# Mutations in a minibinder against 8-oxo-dGTP diphosphatase

The starting design was a helical minibinder of 89 residues, modelled against an 8-oxo-dGTP diphosphatase from Eubacteriales.

Target sequence: MELWDVLDKNRKKTRRIVERGKPMNPGEFHLVVFAFIKNSKGQILISKRTPNKAFPNTWEITGGSAIAGEDSFRAIVREVKEELGIELTSNGRIIRSTVHEGECSYFADVWLFEQDIDIEDVICQPEEVSEAKLVSKEEIYRLFEEGIFMVGKPSIIEWLQLI

Starting design: HLNRRRIRAIVKEAKELSKSEGASSKQSTSDVMRLLVDLMDSLDEEERKELIAFIAQNENVLLELFKEYGFSEEEFEDFFEEFFAHYII

Predicted complex (target, then binder):
């Protein structure tokens, strides 16, 4: 059971908590986070979704929903640690924040972490991730053109240009 | 078949609501998402997983379905982005 803090339109916690996928009231938001992790060679850490997940066998950058009690930084650090076994050693920076207002409103933060990752140190969570690799931006564009790189409707490809 | 019929019914109902209320495009998209959330809440865990997978795997088919009922591509993209954030991320 995954629980979310409910935020208001000014991104302040409201003390309401909602379970993932349950109805939200007007003016209520949750927070989602994504990370670009780029090494000194300009390569980006990407991971492949397992066959049992929605969007099976598709490459992505690490992301997820903030759980109750987390701010944006804690959420993305937790997601990277859980899915890839990587300890982020810098504070990173948010390169883009967006808001979506609708029936199920949310804020999205896109983080950049610059960190040299040894691919041999990655520990893929077996239920979530089947493979990880360090790739150039050009390879991400090729994976997208081949239809096997997952983006939340075109935003991640647009964000790639910011890094 | 079942999940396709479920989504068609939701899209149709949302469009009918927008006509009777004179709703904006934002209201119409919100109605699709609201009806989907209500349906998901009524389903058991396995049924929810199957419906989520159906939506995720059939983006192009669903885009054409939305268009059949008069939704724009932008309206479908707003719906799909919200679905993704609510159920996938």

The binder's second helix lay against two target loops, one bearing Lys22 and Pro23, the other Glu103 and Cys104. Its third helix touched target Phe55. Its fourth helix and C-terminus supplied most of the contacts, reaching these same regions and target strand residues including Trp4, Val32, Phe34 and Tyr106.

All structures and effects were computed rather than measured, each effect resting on a structure predictor's assessment of the interface. Each step mutated the best binder so far, called the reference, and was compared with it.

## Step 1

Methionine in place of Ala56 left the modelled interaction essentially unchanged. This third-helix side chain kept target Phe55 and reached Ala54, but binder Phe84 and Ile88 lost contact with that phenylalanine, possibly offsetting the gain. Alanine was retained.

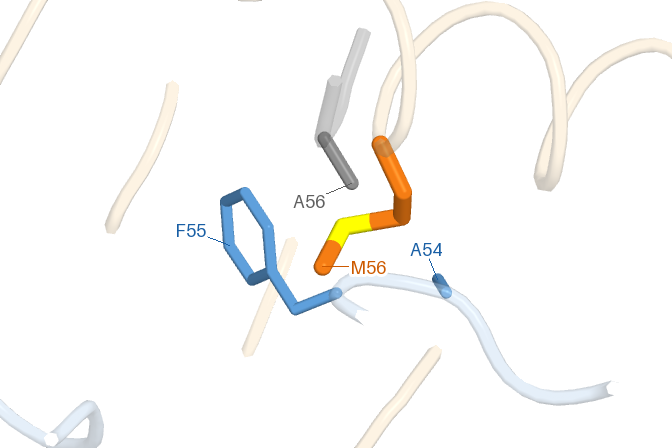
Methionine (orange) in place of binder Ala56 (gray), with target Ala54 and Phe55 (blue). Dashes in these pictures mark polar contacts in a single prediction; the text follows the consensus of the predictions, so the two can differ.

## Step 2

With asparagine in place of Ser30, the modelled interaction got stronger. The serine, on the second helix, had only grazed target Gly102 and Glu103. Asparagine rested against the former and hydrogen-bonded to the backbone of the latter, suggesting that its longer amide side chain bridged a gap. This design became the reference.

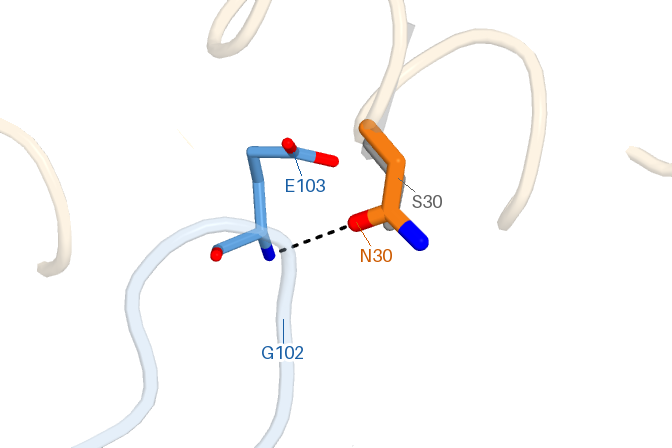
Asparagine in place of Ser30, with target Gly102 and Glu103.

## Step 3

Tyrosine in place of Ala85 made the modelled interaction much weaker and was discarded. The fourth-helix alanine had contacted target Tyr106; tyrosine added Val32, Phe34 and a hydrogen bond from its backbone to target His30. Despite these contacts, the ring may have been too bulky to sit comfortably against the strands.

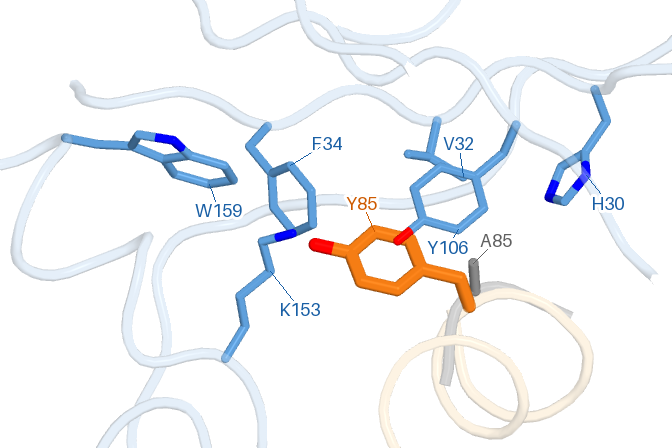
Tyrosine in place of Ala85, with target His30, Val32, Phe34 and Tyr106.

## Step 4

Serine in place of Met33 weakened the modelled interaction greatly. From the second helix, methionine had spanned target Glu103 and Cys104, whereas serine reached only Glu103. The loss of nonpolar cover over the cysteine was a plausible cause, and methionine stayed.

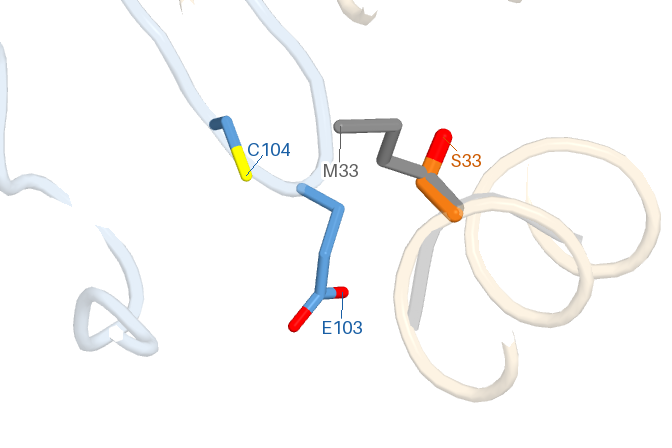
Serine in place of Met33, with target Glu103 and Cys104.

## Step 5

With valine in place of Ile88, the modelled interaction held steady, and the reference stood. The shorter side chain, at the end of the fourth helix, kept target Phe55 but lost Ala54, an apparently dispensable contact. Elsewhere, binder Asp78 gained a salt bridge to target Lys153.

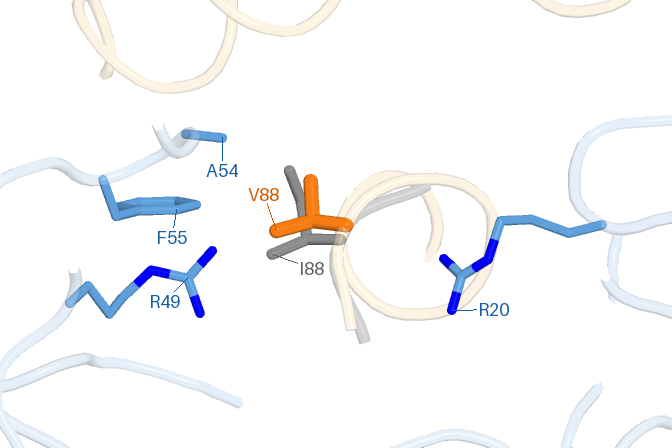
Valine in place of Ile88, with target Ala54 and Phe55.

## Step 6

Methionine in place of Glu81 made little difference to the modelled interaction and was not kept. Both side chains leaned from the fourth helix onto target Lys153, so the negative charge seemed unnecessary.

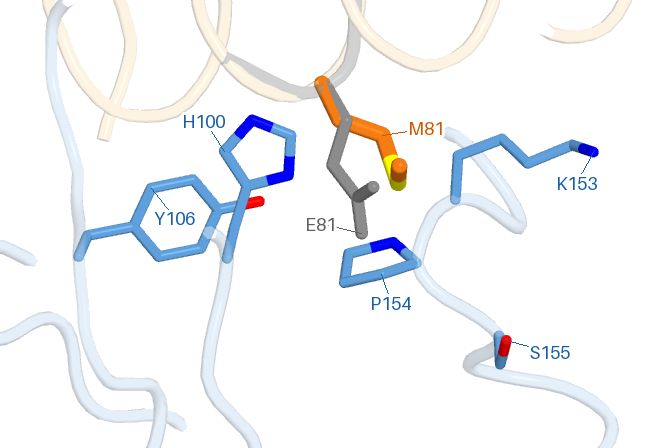
Methionine in place of Glu81, with target His100, Tyr106 and Lys153.

## Step 7

Phenylalanine in place of Tyr87, together with valine in place of Ile88, strengthened the modelled interaction. Residue 87 stayed against target Gly21 but lost its backbone hydrogen bond to target Arg20, while residue 88 still met target Ala54 and Phe55. Valine alone had been neutral, which pointed to phenylalanine or to the combination, although the contacts did not explain the gain. Both mutations entered the reference.

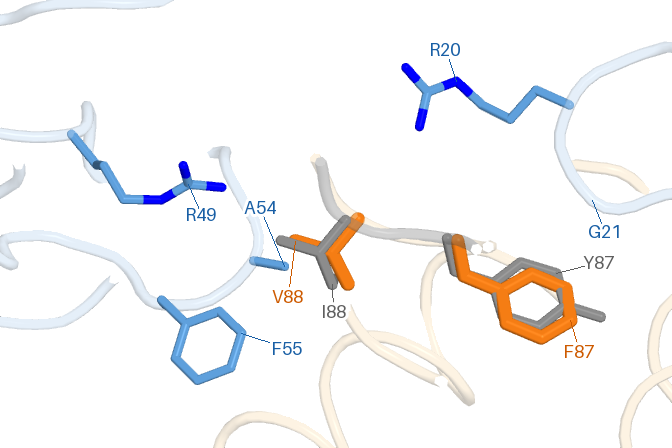
Phenylalanine and valine in place of Tyr87 and Ile88, with target Arg20, Gly21, Ala54 and Phe55.

## Step 8

On the new reference, tyrosine in place of Ala85 gave a weaker modelled interaction and was dropped. The ring again added target Val32 and Phe34, but binder His86 lost target Trp4, and binder Asn30 lost its packing against target Glu103. Accommodating the ring may have displaced other parts of the binder.

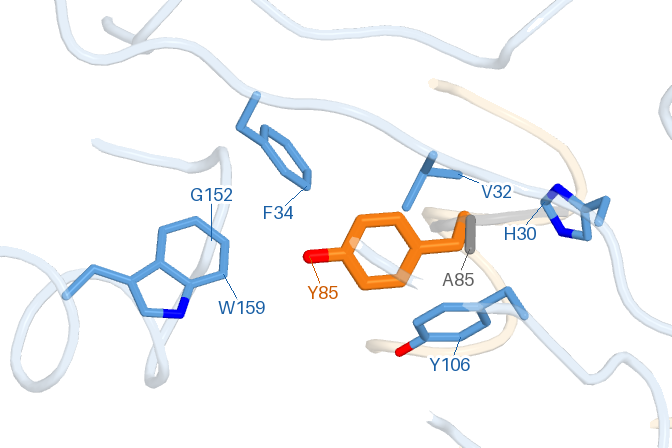
Tyrosine in place of Ala85, with target Val32, Phe34 and Tyr106.

## Step 9

Leucine in place of Ala53, with tyrosine in place of Ala85, weakened the modelled interaction. Leucine gave the third helix a new contact with target Ala54. Tyrosine reached the target strands as before, and binder His86 again parted from target Trp4. The result resembled that of tyrosine alone, and neither mutation was kept.

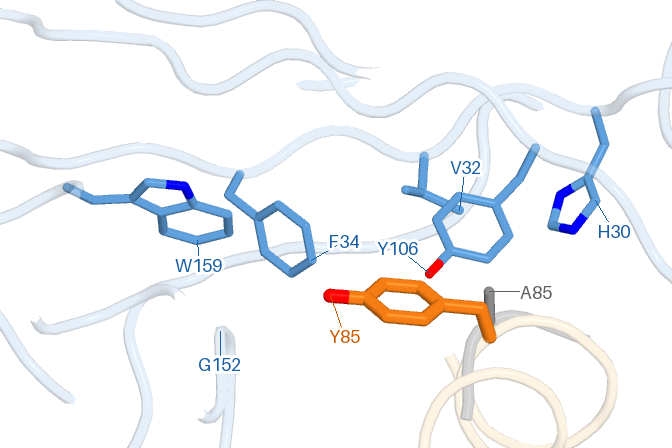
Tyrosine in place of Ala85, with target His30, Val32, Phe34 and Tyr106.

## Step 10

With alanine in place of Ile89, the modelled interaction was about the same. The terminal residue gave up target Val32, Phe34 and Gly63, while its backbone kept a hydrogen bond to target Arg20 and added one to Ser65. Backbone bonding perhaps compensated for the lost hydrophobic contact. Isoleucine remained in the reference.

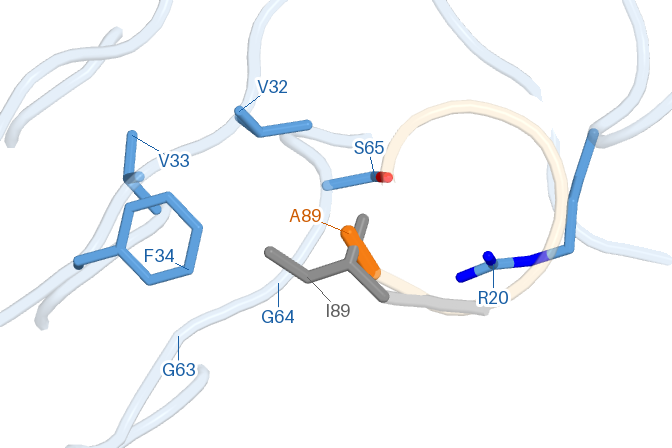
Alanine in place of Ile89, with target Arg20, Val32, Phe34 and Ser65.

## Step 11

Serine in place of Gln57 and tyrosine in place of Ala85 together left the modelled interaction weaker. The third-helix glutamine had merely brushed target Pro56, and serine made no lasting contact. Tyrosine, again against target Val32, Phe34 and Tyr106, probably accounted for the decline, given its effect alone. Both were discarded.

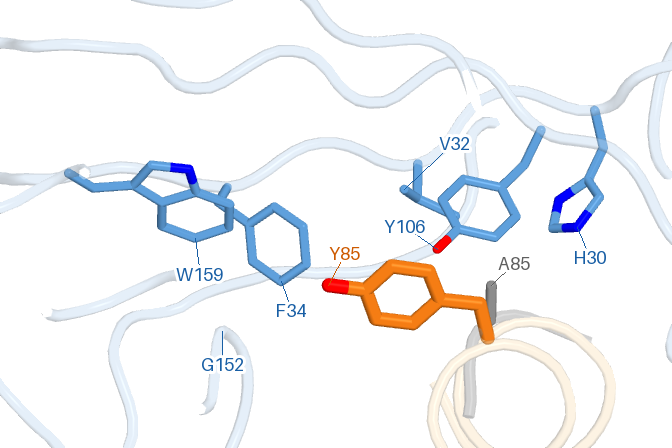
Tyrosine in place of Ala85, with target Val32, Phe34 and Tyr106.

## Step 12

Arginine in place of Glu82 scarcely altered the modelled interaction and was not adopted. The fourth-helix glutamate had hydrogen-bonded to target His100 and the backbone of Glu103 and Cys104. Arginine bonded instead to the backbone of target His100 and Glu101. A loop backbone offers both donors and acceptors, which may explain why either charge was tolerated.

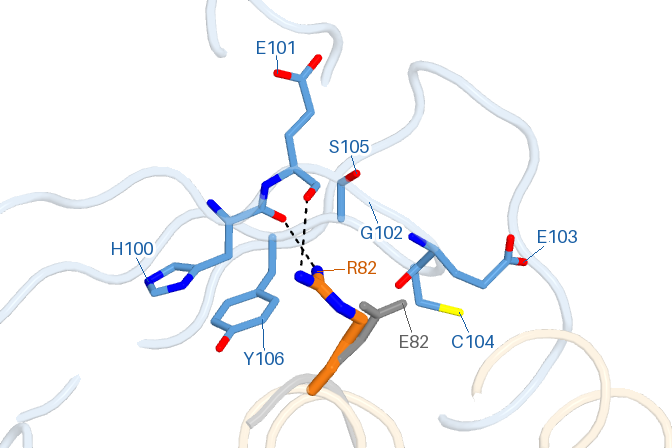
Arginine in place of Glu82, with target His100 through Tyr106.

## Step 13

With aspartate in place of Asn30 and tyrosine in place of Ala85, the modelled interaction got weaker. Aspartate kept the hydrogen bond to the target Glu103 backbone but no longer nestled against that loop, and tyrosine met the strands as before. Because tyrosine alone had a similar cost, the effect of aspartate remained unclear. Neither was carried forward.

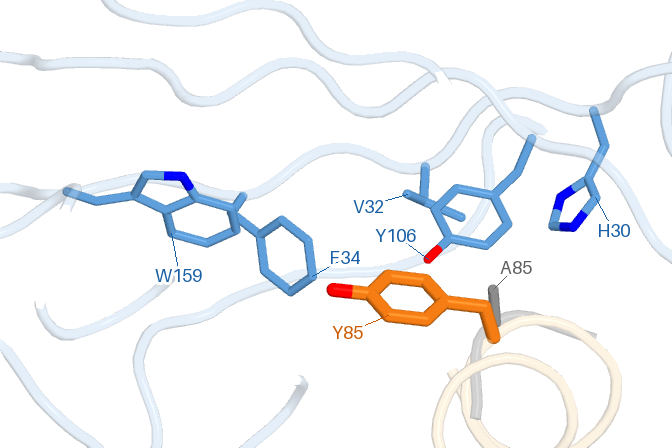
Tyrosine in place of Ala85, with target His30, Val32, Phe34 and Tyr106.

## Step 14

Glutamine in place of Glu59, combined with lysine in place of His86, made the modelled interaction much weaker. Neutral glutamine lost the third helix's salt bridge to target Lys153. On the fourth helix, lysine lost target Met24 and the hydrogen bond between its own backbone and that of target Gly21. Either mutation could have been responsible, and both were dropped.

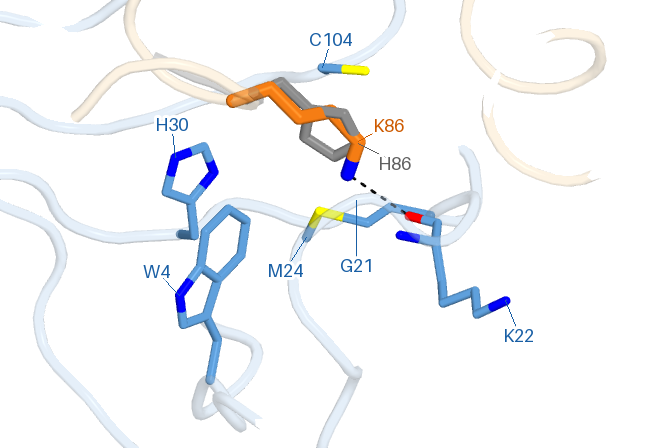
Lysine in place of His86, with target Trp4, Gly21, Lys22 and Met24.

## Step 15

Tyrosine in place of Phe84 had no clear effect on the modelled interaction. The fourth-helix ring kept target Phe55 and Met150 and added Phe34 and Val151. The cost of placing a hydroxyl among nonpolar groups may have cancelled the extra contact. Phenylalanine was retained.

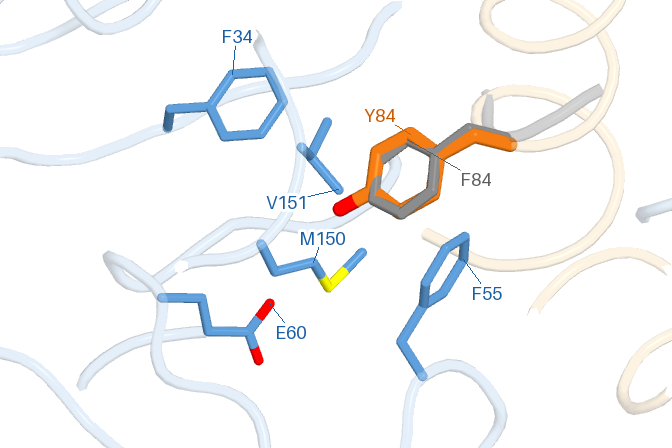
Tyrosine in place of Phe84, with target Phe34, Phe55, Met150 and Val151.

## Step 16

Serine in place of Arg34 produced a weaker modelled interaction and was set aside. Both second-helix residues touched target Glu103, so the contacts offered no explanation. A long, positive side chain may simply have suited this acidic neighbour better.

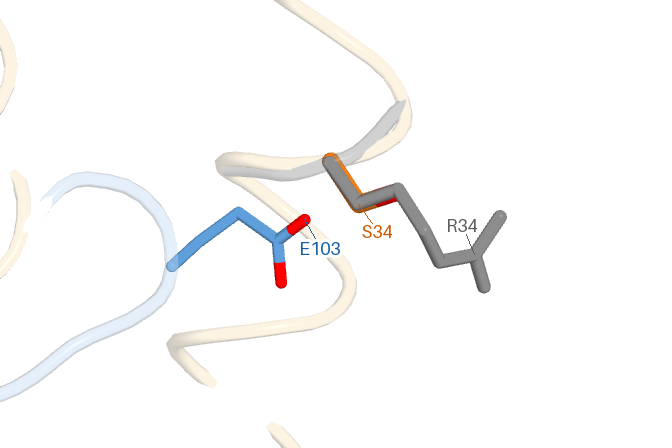
Serine in place of Arg34, with target Glu103.

## Step 17

With tryptophan in place of His86 and tyrosine in place of Phe87, the modelled interaction became far weaker. Tryptophan kept histidine's packing partners but lost the hydrogen bonds to the backbone of target Gly21 and Lys22, while tyrosine only skimmed target Arg20 and Gly21. Both mutations may have loosened the hold on this loop, and neither was kept.

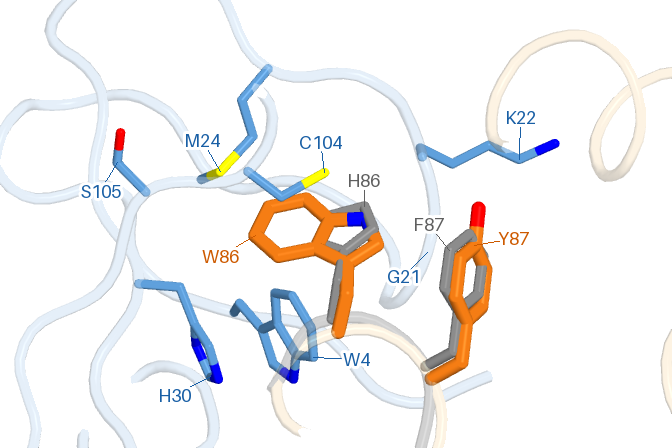
Tryptophan and tyrosine in place of His86 and Phe87, with target Trp4, Gly21, Lys22 and Met24.

## The final design and the target's preferences

The best design came from step 7 and carried Asn30, Phe87 and Val88. Its modelled interaction was much stronger than that of the starting design, and its interface was predicted with confidence.

Final design: HLNRRRIRAIVKEAKELSKSEGASSKQSTNDVMRLLVDLMDSLDEEERKELIAFIAQNENVLLELFKEYGFSEEEFEDFFEEFFAHFVI

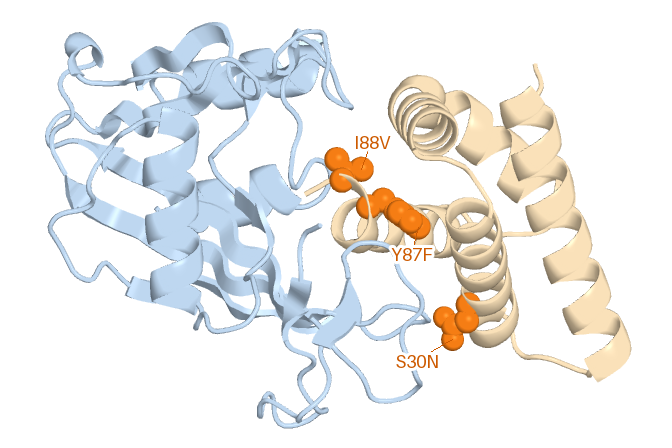
The final complex, with the target pale blue, the binder pale orange and side chains differing from the start as orange spheres.

Along the target loop from Gly102 to Cys104, the predictions favored a binder with a hydrogen-bonding amide at position 30, a long nonpolar methionine at 33 and arginine at 34. Serine fared worse at all three. Near target Gly21, they favored phenylalanine at binder position 87, tested alongside Val88. They also appeared to favor binder His86, which combined ring packing with hydrogen bonds to the target backbone, and possibly the salt bridge from binder Glu59 to target Lys153, although neither residue was mutated alone.

The predictions favored a small residue at binder position 85, where tyrosine was unfavorable in every setting despite its added contacts. Binder positions 56, 81, 82, 84, 88 and 89 tolerated the substitutions tried, with no clear predicted gain from any one alone.